# Changing a minibinder against an Enterococcus bacteriocin

The target is a lactococcin 972 family bacteriocin from Enterococcus.

Target sequence: MKNTLLLSITTMALLSLFSGSVNASENSQIKIENKNEILGGWTEEEGLFSHILDSRSTKATVKHTGKADYRYSGVKQEKRAHGWTTWQNVYHYTTAQMHSLTGKVLSNSGRRWGTSGTEAISPYVWVGEIPGSAKAKTFYGK

Starting 63-residue binder, the first reference: LNPTMAVILREVRKHPGWTREQQVEFVVAALQLDFPDAGPDRPEVLAAFYRIAREYLPADDAQ

A model of the two together, with the target as the first chain:
Amino acid sequence: MKNTLLLSITTMALLSLFSGSVNASENSQIKIENKNEILGGWTEEEGLFSHILDSRSTKATVKHTGKADYRYSGVKQEKRAHGWTTWQNVYHYTTAQMHSLTGKVLSNSGRRWGTSGTEAISPYVWVGEIPGSAKAKTFYGK
Amino acid sequence: LNPTMAVILREVRKHPGWTREQQVEFVVAALQLDFPDAGPDRPEVLAAFYRIAREYLPADDAQ
């Protein structure tokens, strides 16, 4: 009696509240665009990507690598994002993040700034038995 | 349909080789990551996530 109705109400309320929080995340992304643009990166689904238009002065010198690292905790796995950028004589950053499927940032290395090589490693997140429930992403920019 | 569940189920459909049990575990893990305030330490919430997962993954997807 008590548990069936309360569980249903709690479940719907949790999902509704999170949906509202997801909408609020859009404002944070708009604020980030005013600082430094993401110029490229790596995702598990797309591989390497670049937003650098055909600029002959910068395109040939930047190299980026991203991957997911895994470790086991019993039968469940932990997962992190790991990225590197080499961009000689360019002040730049690398960022590594774990995202939920809805795009929530689950863990974040922060921006790792440097002038030759930078490396960013996100904290591990728990992903259960099937690690596709969270996605590793890496980014670079200047 | 809740937007979170829509995204999760779309990801499940990219993996037709998964068993129903794998799909259920995936959905539960994805829900836990999007609702951390529910906490994995709350057995009643975890049970609710499994119930939700099974309701959205009908038996004909068990292949």

All structures and binding outcomes here are computer predictions, not measurements.

## Contacts from helices 1 and 2

Is it true that Q32R would leave predicted binding unaffected?

Result: No, predicted binding rises, and this variant becomes the reference. Gln32, in binder helix 2, has no steady target contact. Arg32 lies against target Trp126 and hydrogen-bonds to its backbone, so its longer reach probably supplies a new anchor.

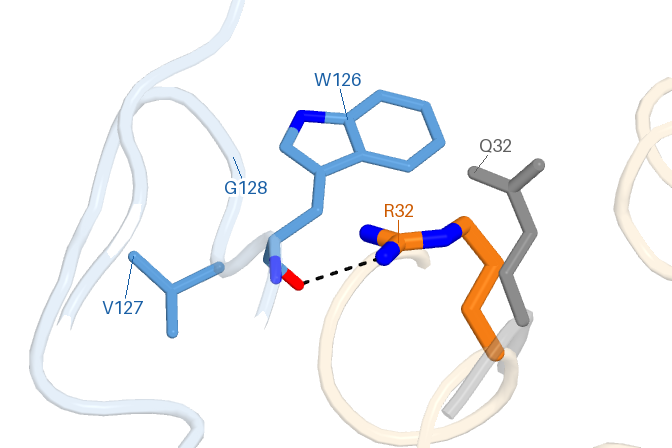
Q32R near target Trp126, Val127 and Gly128, with the old side chain gray, the new one orange and target residues blue. Only one of the repeated predictions is pictured each time, with dashes for its possible hydrogen bonds; the text goes by what most predictions agree on, which may be fewer bonds.

What is the predicted verdict on T4N: tighter, looser or the same?

Result: Much looser. Both side chains at this helix 1 position touch target Thr102, so the contacts do not explain the drop. Asparagine lacks threonine's methyl group and is a poor helix former, which may matter as the binder shifts.

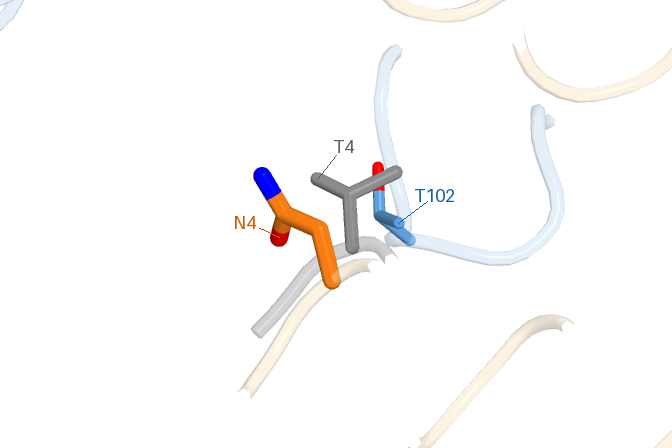
T4N beside target Thr102, with the old binder laid onto the new pose.

Does Q22R/L33Y improve predicted binding?

Result: No, it makes it far worse, leaving no reliable binding pose. In the reference, binder Gln22 rests on target Ile130, and binder Leu33 on target Leu106 and Ser133. Larger side chains may crowd these helix 2 sites, but neither change can be blamed individually.

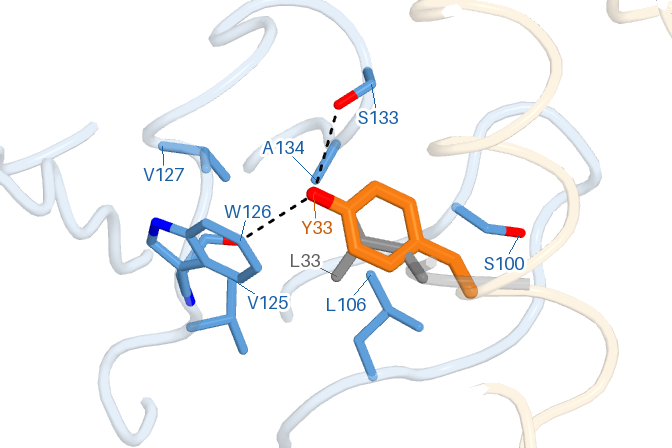
L33Y amid target residues including Leu106, Trp126 and Ser133.

Does F26Q/F49Y strengthen binding in the model?

Result: No, predicted binding gets much weaker, and the binder cannot be placed with confidence. Binder Phe26, in helix 2, covers target Leu101, Ile130, Gly132 and Ser133, whereas Phe49, in helix 3, has no steady target contact. Losing the ring at 26 is a plausible cause, though Tyr49 could also disturb the fold.

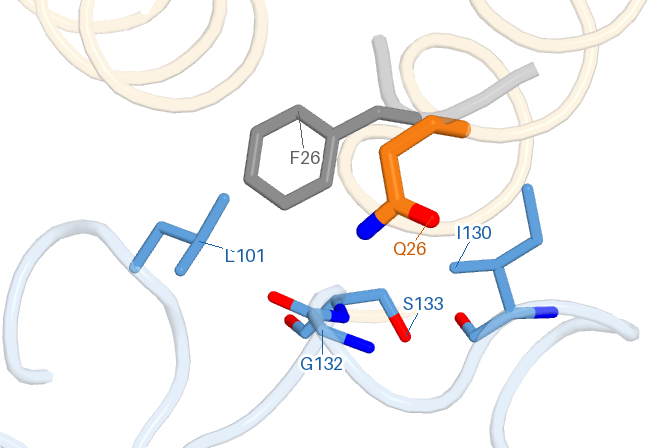
F26Q with target Leu101, Ile130, Gly132 and Ser133.

After D34E, is the binder expected to attach better than before?

Result: Yes, it is predicted to attach better, and the change joins the reference. Asp34, near the end of binder helix 2, hydrogen-bonds to target Ser100 and Thr102. Glu34 keeps those bonds and adds others to the backbone of Leu101 and Thr102, while a backbone bond to target Lys104 disappears. One extra methylene seems to seat the carboxylate better against this loop.

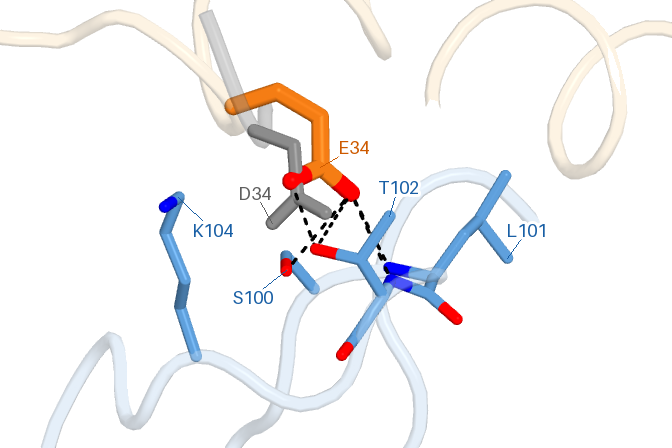
D34E with target Ser100, Leu101, Thr102 and Lys104.

## The binder's loops and the Ile130 patch

Is it true that W18D would make no difference to predicted binding?

Result: No, predicted binding drops. Trp18, in the loop between binder helices 1 and 2, leans on target Ile130. Asp18 loses that contact, as does binder Gln22. A short, charged side chain is probably a poor partner for isoleucine's hydrocarbon surface.

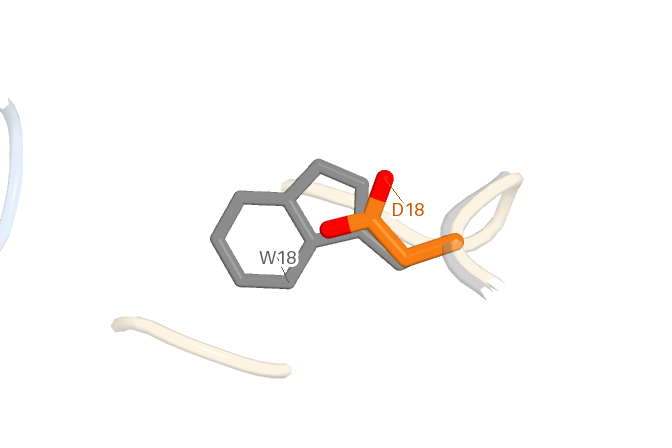
W18D, with the old binder laid onto the new pose and no target residue near enough to draw.

With W18L, is modelled binding tighter, looser or the same?

Result: About the same, so Trp18 stays. Leu18 still reaches target Ile130, although binder Gln22 leaves Ile130 and binder Phe26 leaves target Leu101. Taken with Asp18, this suggests that the position needs hydrophobic contact but not necessarily a ring.

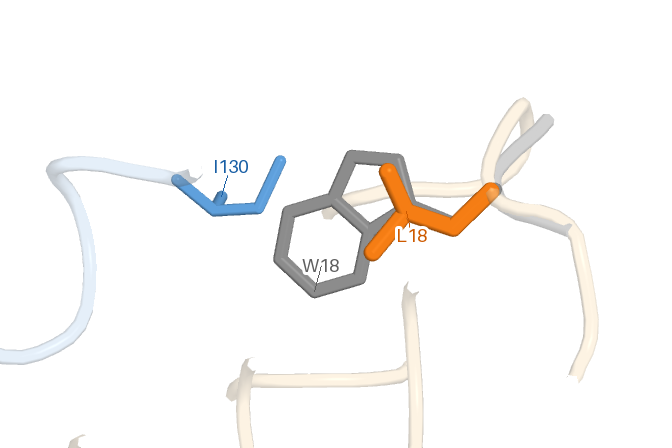
W18L beside target Ile130, with the old binder laid onto the new pose.

Does N2R/P58A improve the binding prediction?

Result: Yes, predicted binding improves, and both changes enter the reference. Neither position 2, in the binder's N-terminal loop, nor 58, in helix 3, holds a steady target contact before or after. The pose shifts, but contacts do not account for the gain, and neither change can take sole credit.

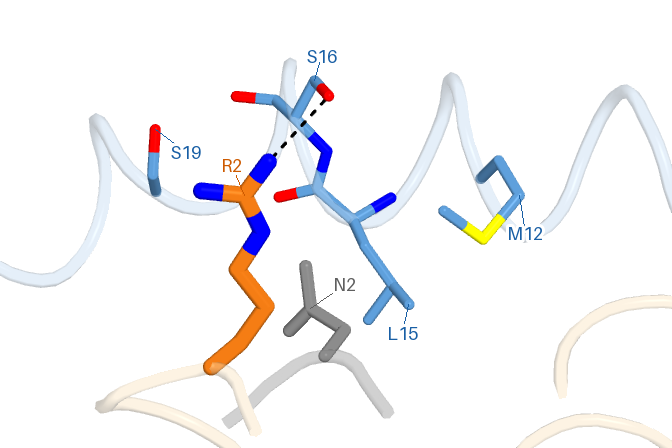
N2R with target Met12, Leu15, Ser16 and Ser19.

Does Q22F strengthen predicted binding?

Result: No, it gets much weaker. Phe22 touches target Ile130 just as Gln22 does, and binder Leu33 even regains contact with target Ala134. The contacts offer no clear reason. Perhaps a rigid ring fits badly among the binder's Trp18 and Phe26, which share Ile130.

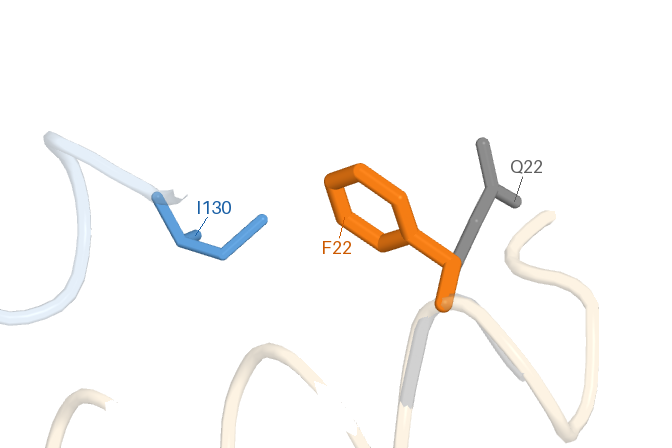
Q22F beside target Ile130, with the old binder laid onto the new pose.

## The Trp126 edge and the periphery

Is the binder predicted to hold on better after R32I?

Result: No, about as before, so Arg32 remains. In the current reference, binder Arg32 lies against target Trp126 without its earlier hydrogen bond. Ile32 does likewise, and binder Ala29 joins in. Covering the tryptophan therefore seems to matter more than positive charge.

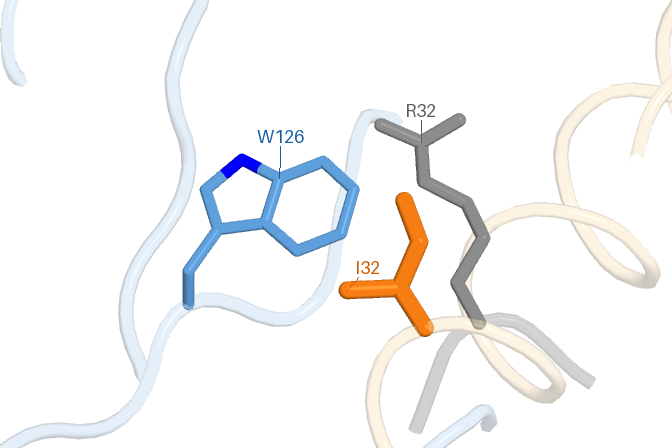
R32I beside target Trp126.

Is it true that E55L would leave modelled binding unaffected?

Result: Yes, essentially unaffected, and the change is not kept. Neither glutamate nor leucine at this helix 3 position steadily touches the target, which probably explains why removing the charge matters little.

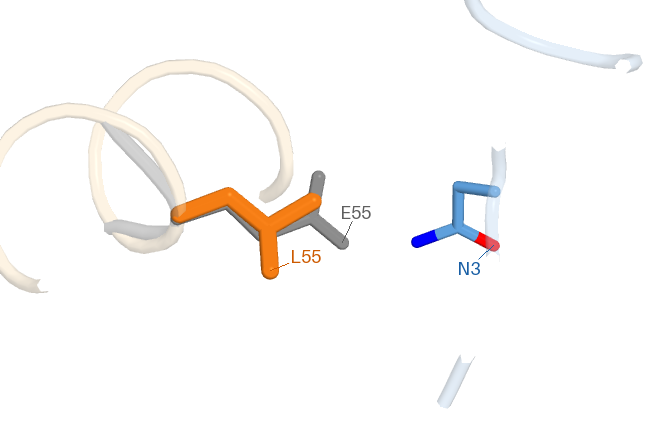
E55L near target Asn3, with the old binder laid onto the new pose.

What is the call on R2H: tighter, looser or unchanged predicted binding?

Result: Roughly unchanged, so Arg2 stays. Binder His2 touches Leu15 in a target helix, where Arg2 has no steady partner. The added contact brings no evident benefit, and arginine appears replaceable here.

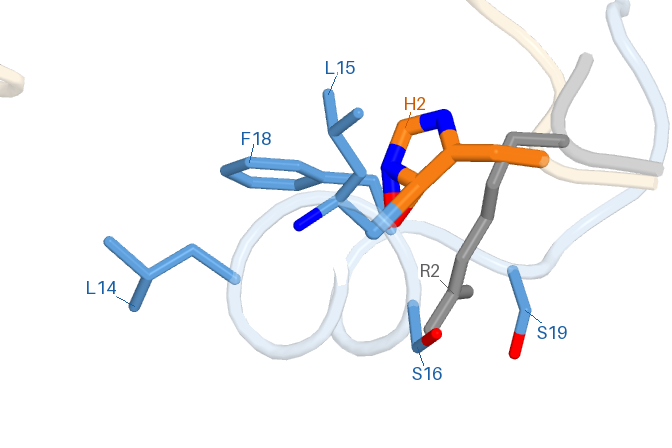
R2H with target residues including Leu14, Leu15 and Phe18.

Does A48W improve computed binding?

Result: No, it is roughly neutral and is not retained. Even tryptophan finds no steady target partner from this site in binder helix 3, so its large surface apparently adds nothing to the interface.

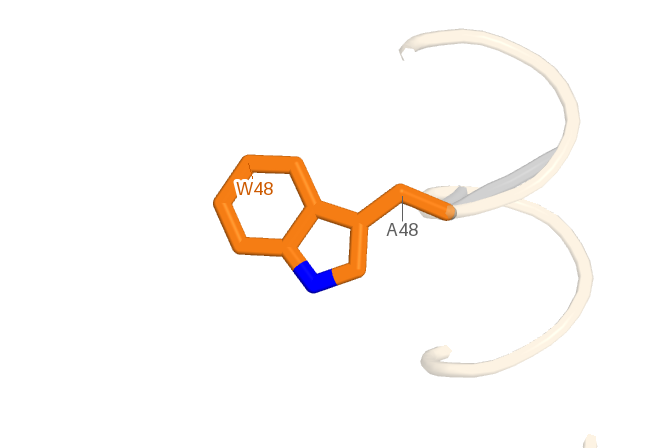
A48W, with the old binder laid onto the new pose and no target residue within drawing range.

Is R32T/F35E expected to strengthen binding?

Result: No, predicted binding gets weaker. Binder Thr32 loses target Trp126. Binder loop residue Phe35 has already left its starting partners, target Leu14 and Phe18, and Glu35 finds none. Binder Ile8 and Leu33 pick up target Leu101 and Ala134, respectively, without making up the loss. Uncovering Trp126 may be responsible, but the new charge at 35 could contribute.

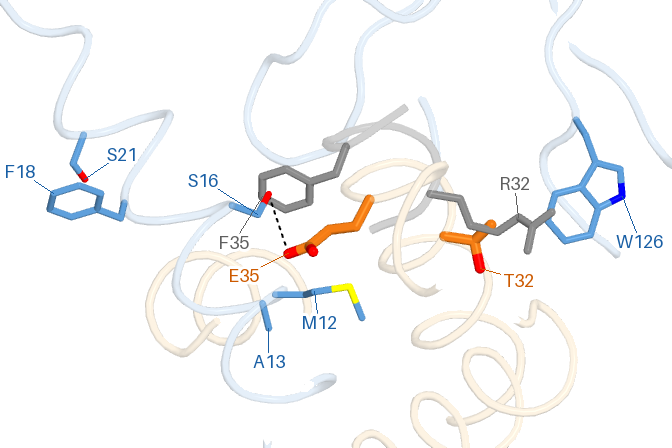
R32T/F35E with target residues including Ser16, Phe18 and Trp126.

## Around Leu101 and Ser133, and helix 3

Would the binder attach better in the model after A30E?

Result: No, it is predicted to attach far less well. Ala30, in binder helix 2, only grazes target Leu101 and Ser133. Glu30 presses on both and hydrogen-bonds to Ser133, while binder Leu33 loses its Ser133 contact. Squeezing a charge in beside leucine probably costs more than the bond repays.

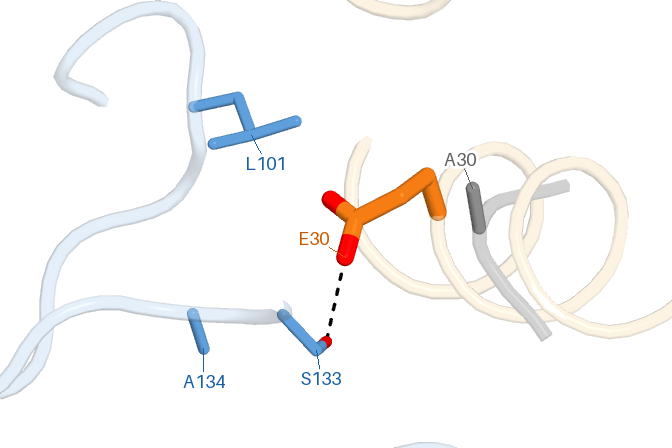
A30E with target Leu101, Ser133 and Ala134.

Is it true that A30Y/E34D would leave predicted binding as it is?

Result: No, predicted binding drops sharply, and no dependable pose emerges. The variant puts a large ring at binder position 30 and shortens the side chain that grips target Ser100 to Thr102. Earlier references dock with Asp34, so crowding by Tyr30 is the likelier culprit, though it is not tested alone.

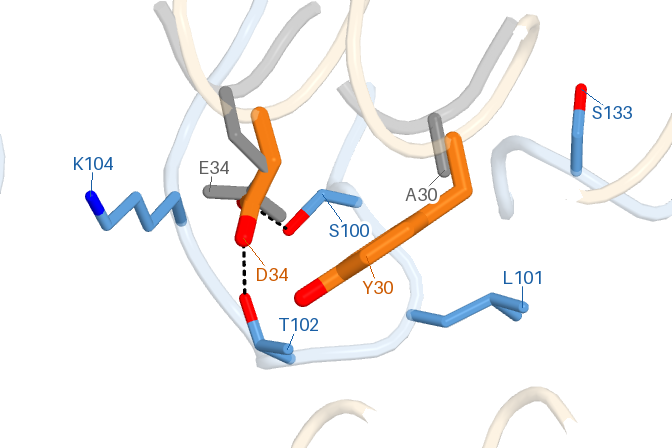
A30Y/E34D with target Ser100, Leu101, Thr102, Lys104 and Ser133.

How does predicted binding come out with A48V: tighter, looser or the same?

Result: About the same, and Ala48 remains. Like alanine and tryptophan, valine makes no steady target contact from here, suggesting that this helix 3 site is indifferent to size.

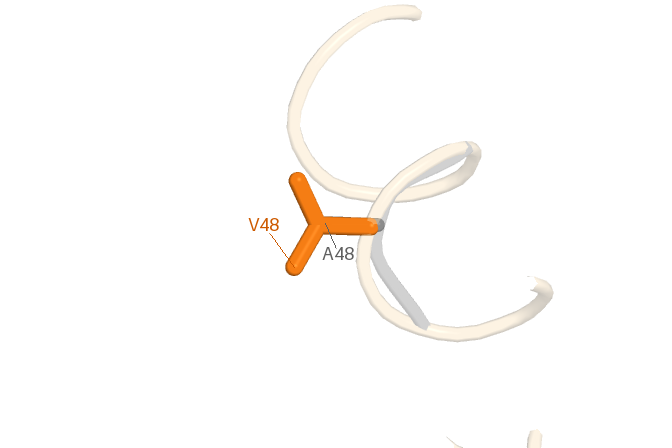
A48V, with the old binder laid onto the new pose and no target residue close enough to show.

Does F26Y improve predicted binding?

Result: No, it is roughly neutral, so Phe26 stays. Binder Tyr26 keeps the contacts with target Leu101, Ile130, Gly132 and Ser133 and adds a hydrogen bond to the Gly132 backbone, while binder Thr4 loses target Thr102. The ring seems to do the work, with no net return from the hydroxyl.

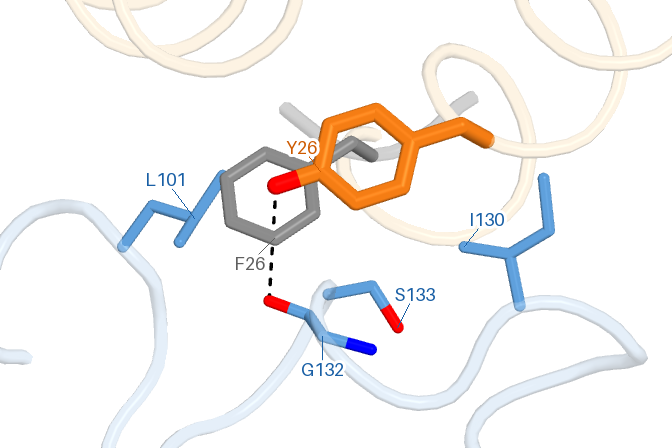
F26Y with target Leu101, Ile130, Gly132 and Ser133.

## What this target wants

The best design carries N2R/Q32R/D34E/P58A. It has a confidently modelled interface and is predicted to bind far better than the starting binder.

Final sequence: LRPTMAVILREVRKHPGWTREQQVEFVVAALRLEFPDAGPDRPEVLAAFYRIAREYLAADDAQ

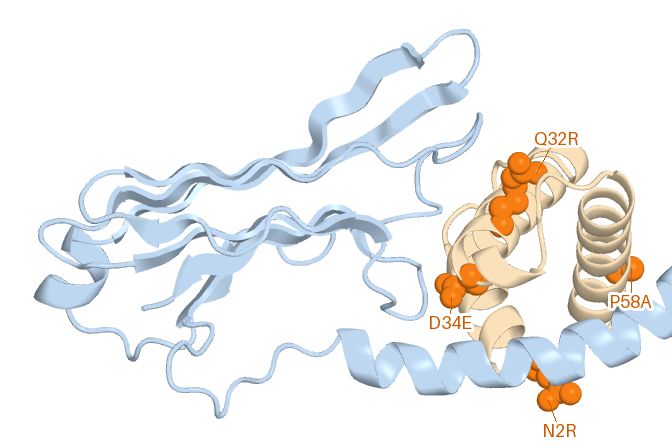
The whole final complex, with the target pale blue, the binder pale orange and side chains that differ from the start as orange spheres.

The predictions favor a binder whose helix 2 spans the target's loops at Ser100 to Thr102 and Trp126 to Ser133. They support an aromatic ring at binder position 26, glutamate over aspartate at 34, and a side chain that covers target Trp126 at 32, such as arginine or isoleucine. Binder position 18 suits a hydrophobic residue against target Ile130, and position 30 appears to need something small.

Binder Thr4, Gln22 and Leu33 are best kept, although Leu33 is never changed alone. Binder Val7 and Glu11 also touch target Leu101, and Glu11 forms a salt bridge with target Lys135, but neither is tested. Arg2 and Ala58 help as a pair for unclear reasons, while binder positions 48 and 55 tolerate the changes tried.

The predictions argue against asparagine at binder position 4, aspartate at 18, phenylalanine at 22, and glutamate or probably other bulky residues at 30. An extra contact or hydrogen bond does not by itself mean stronger predicted binding.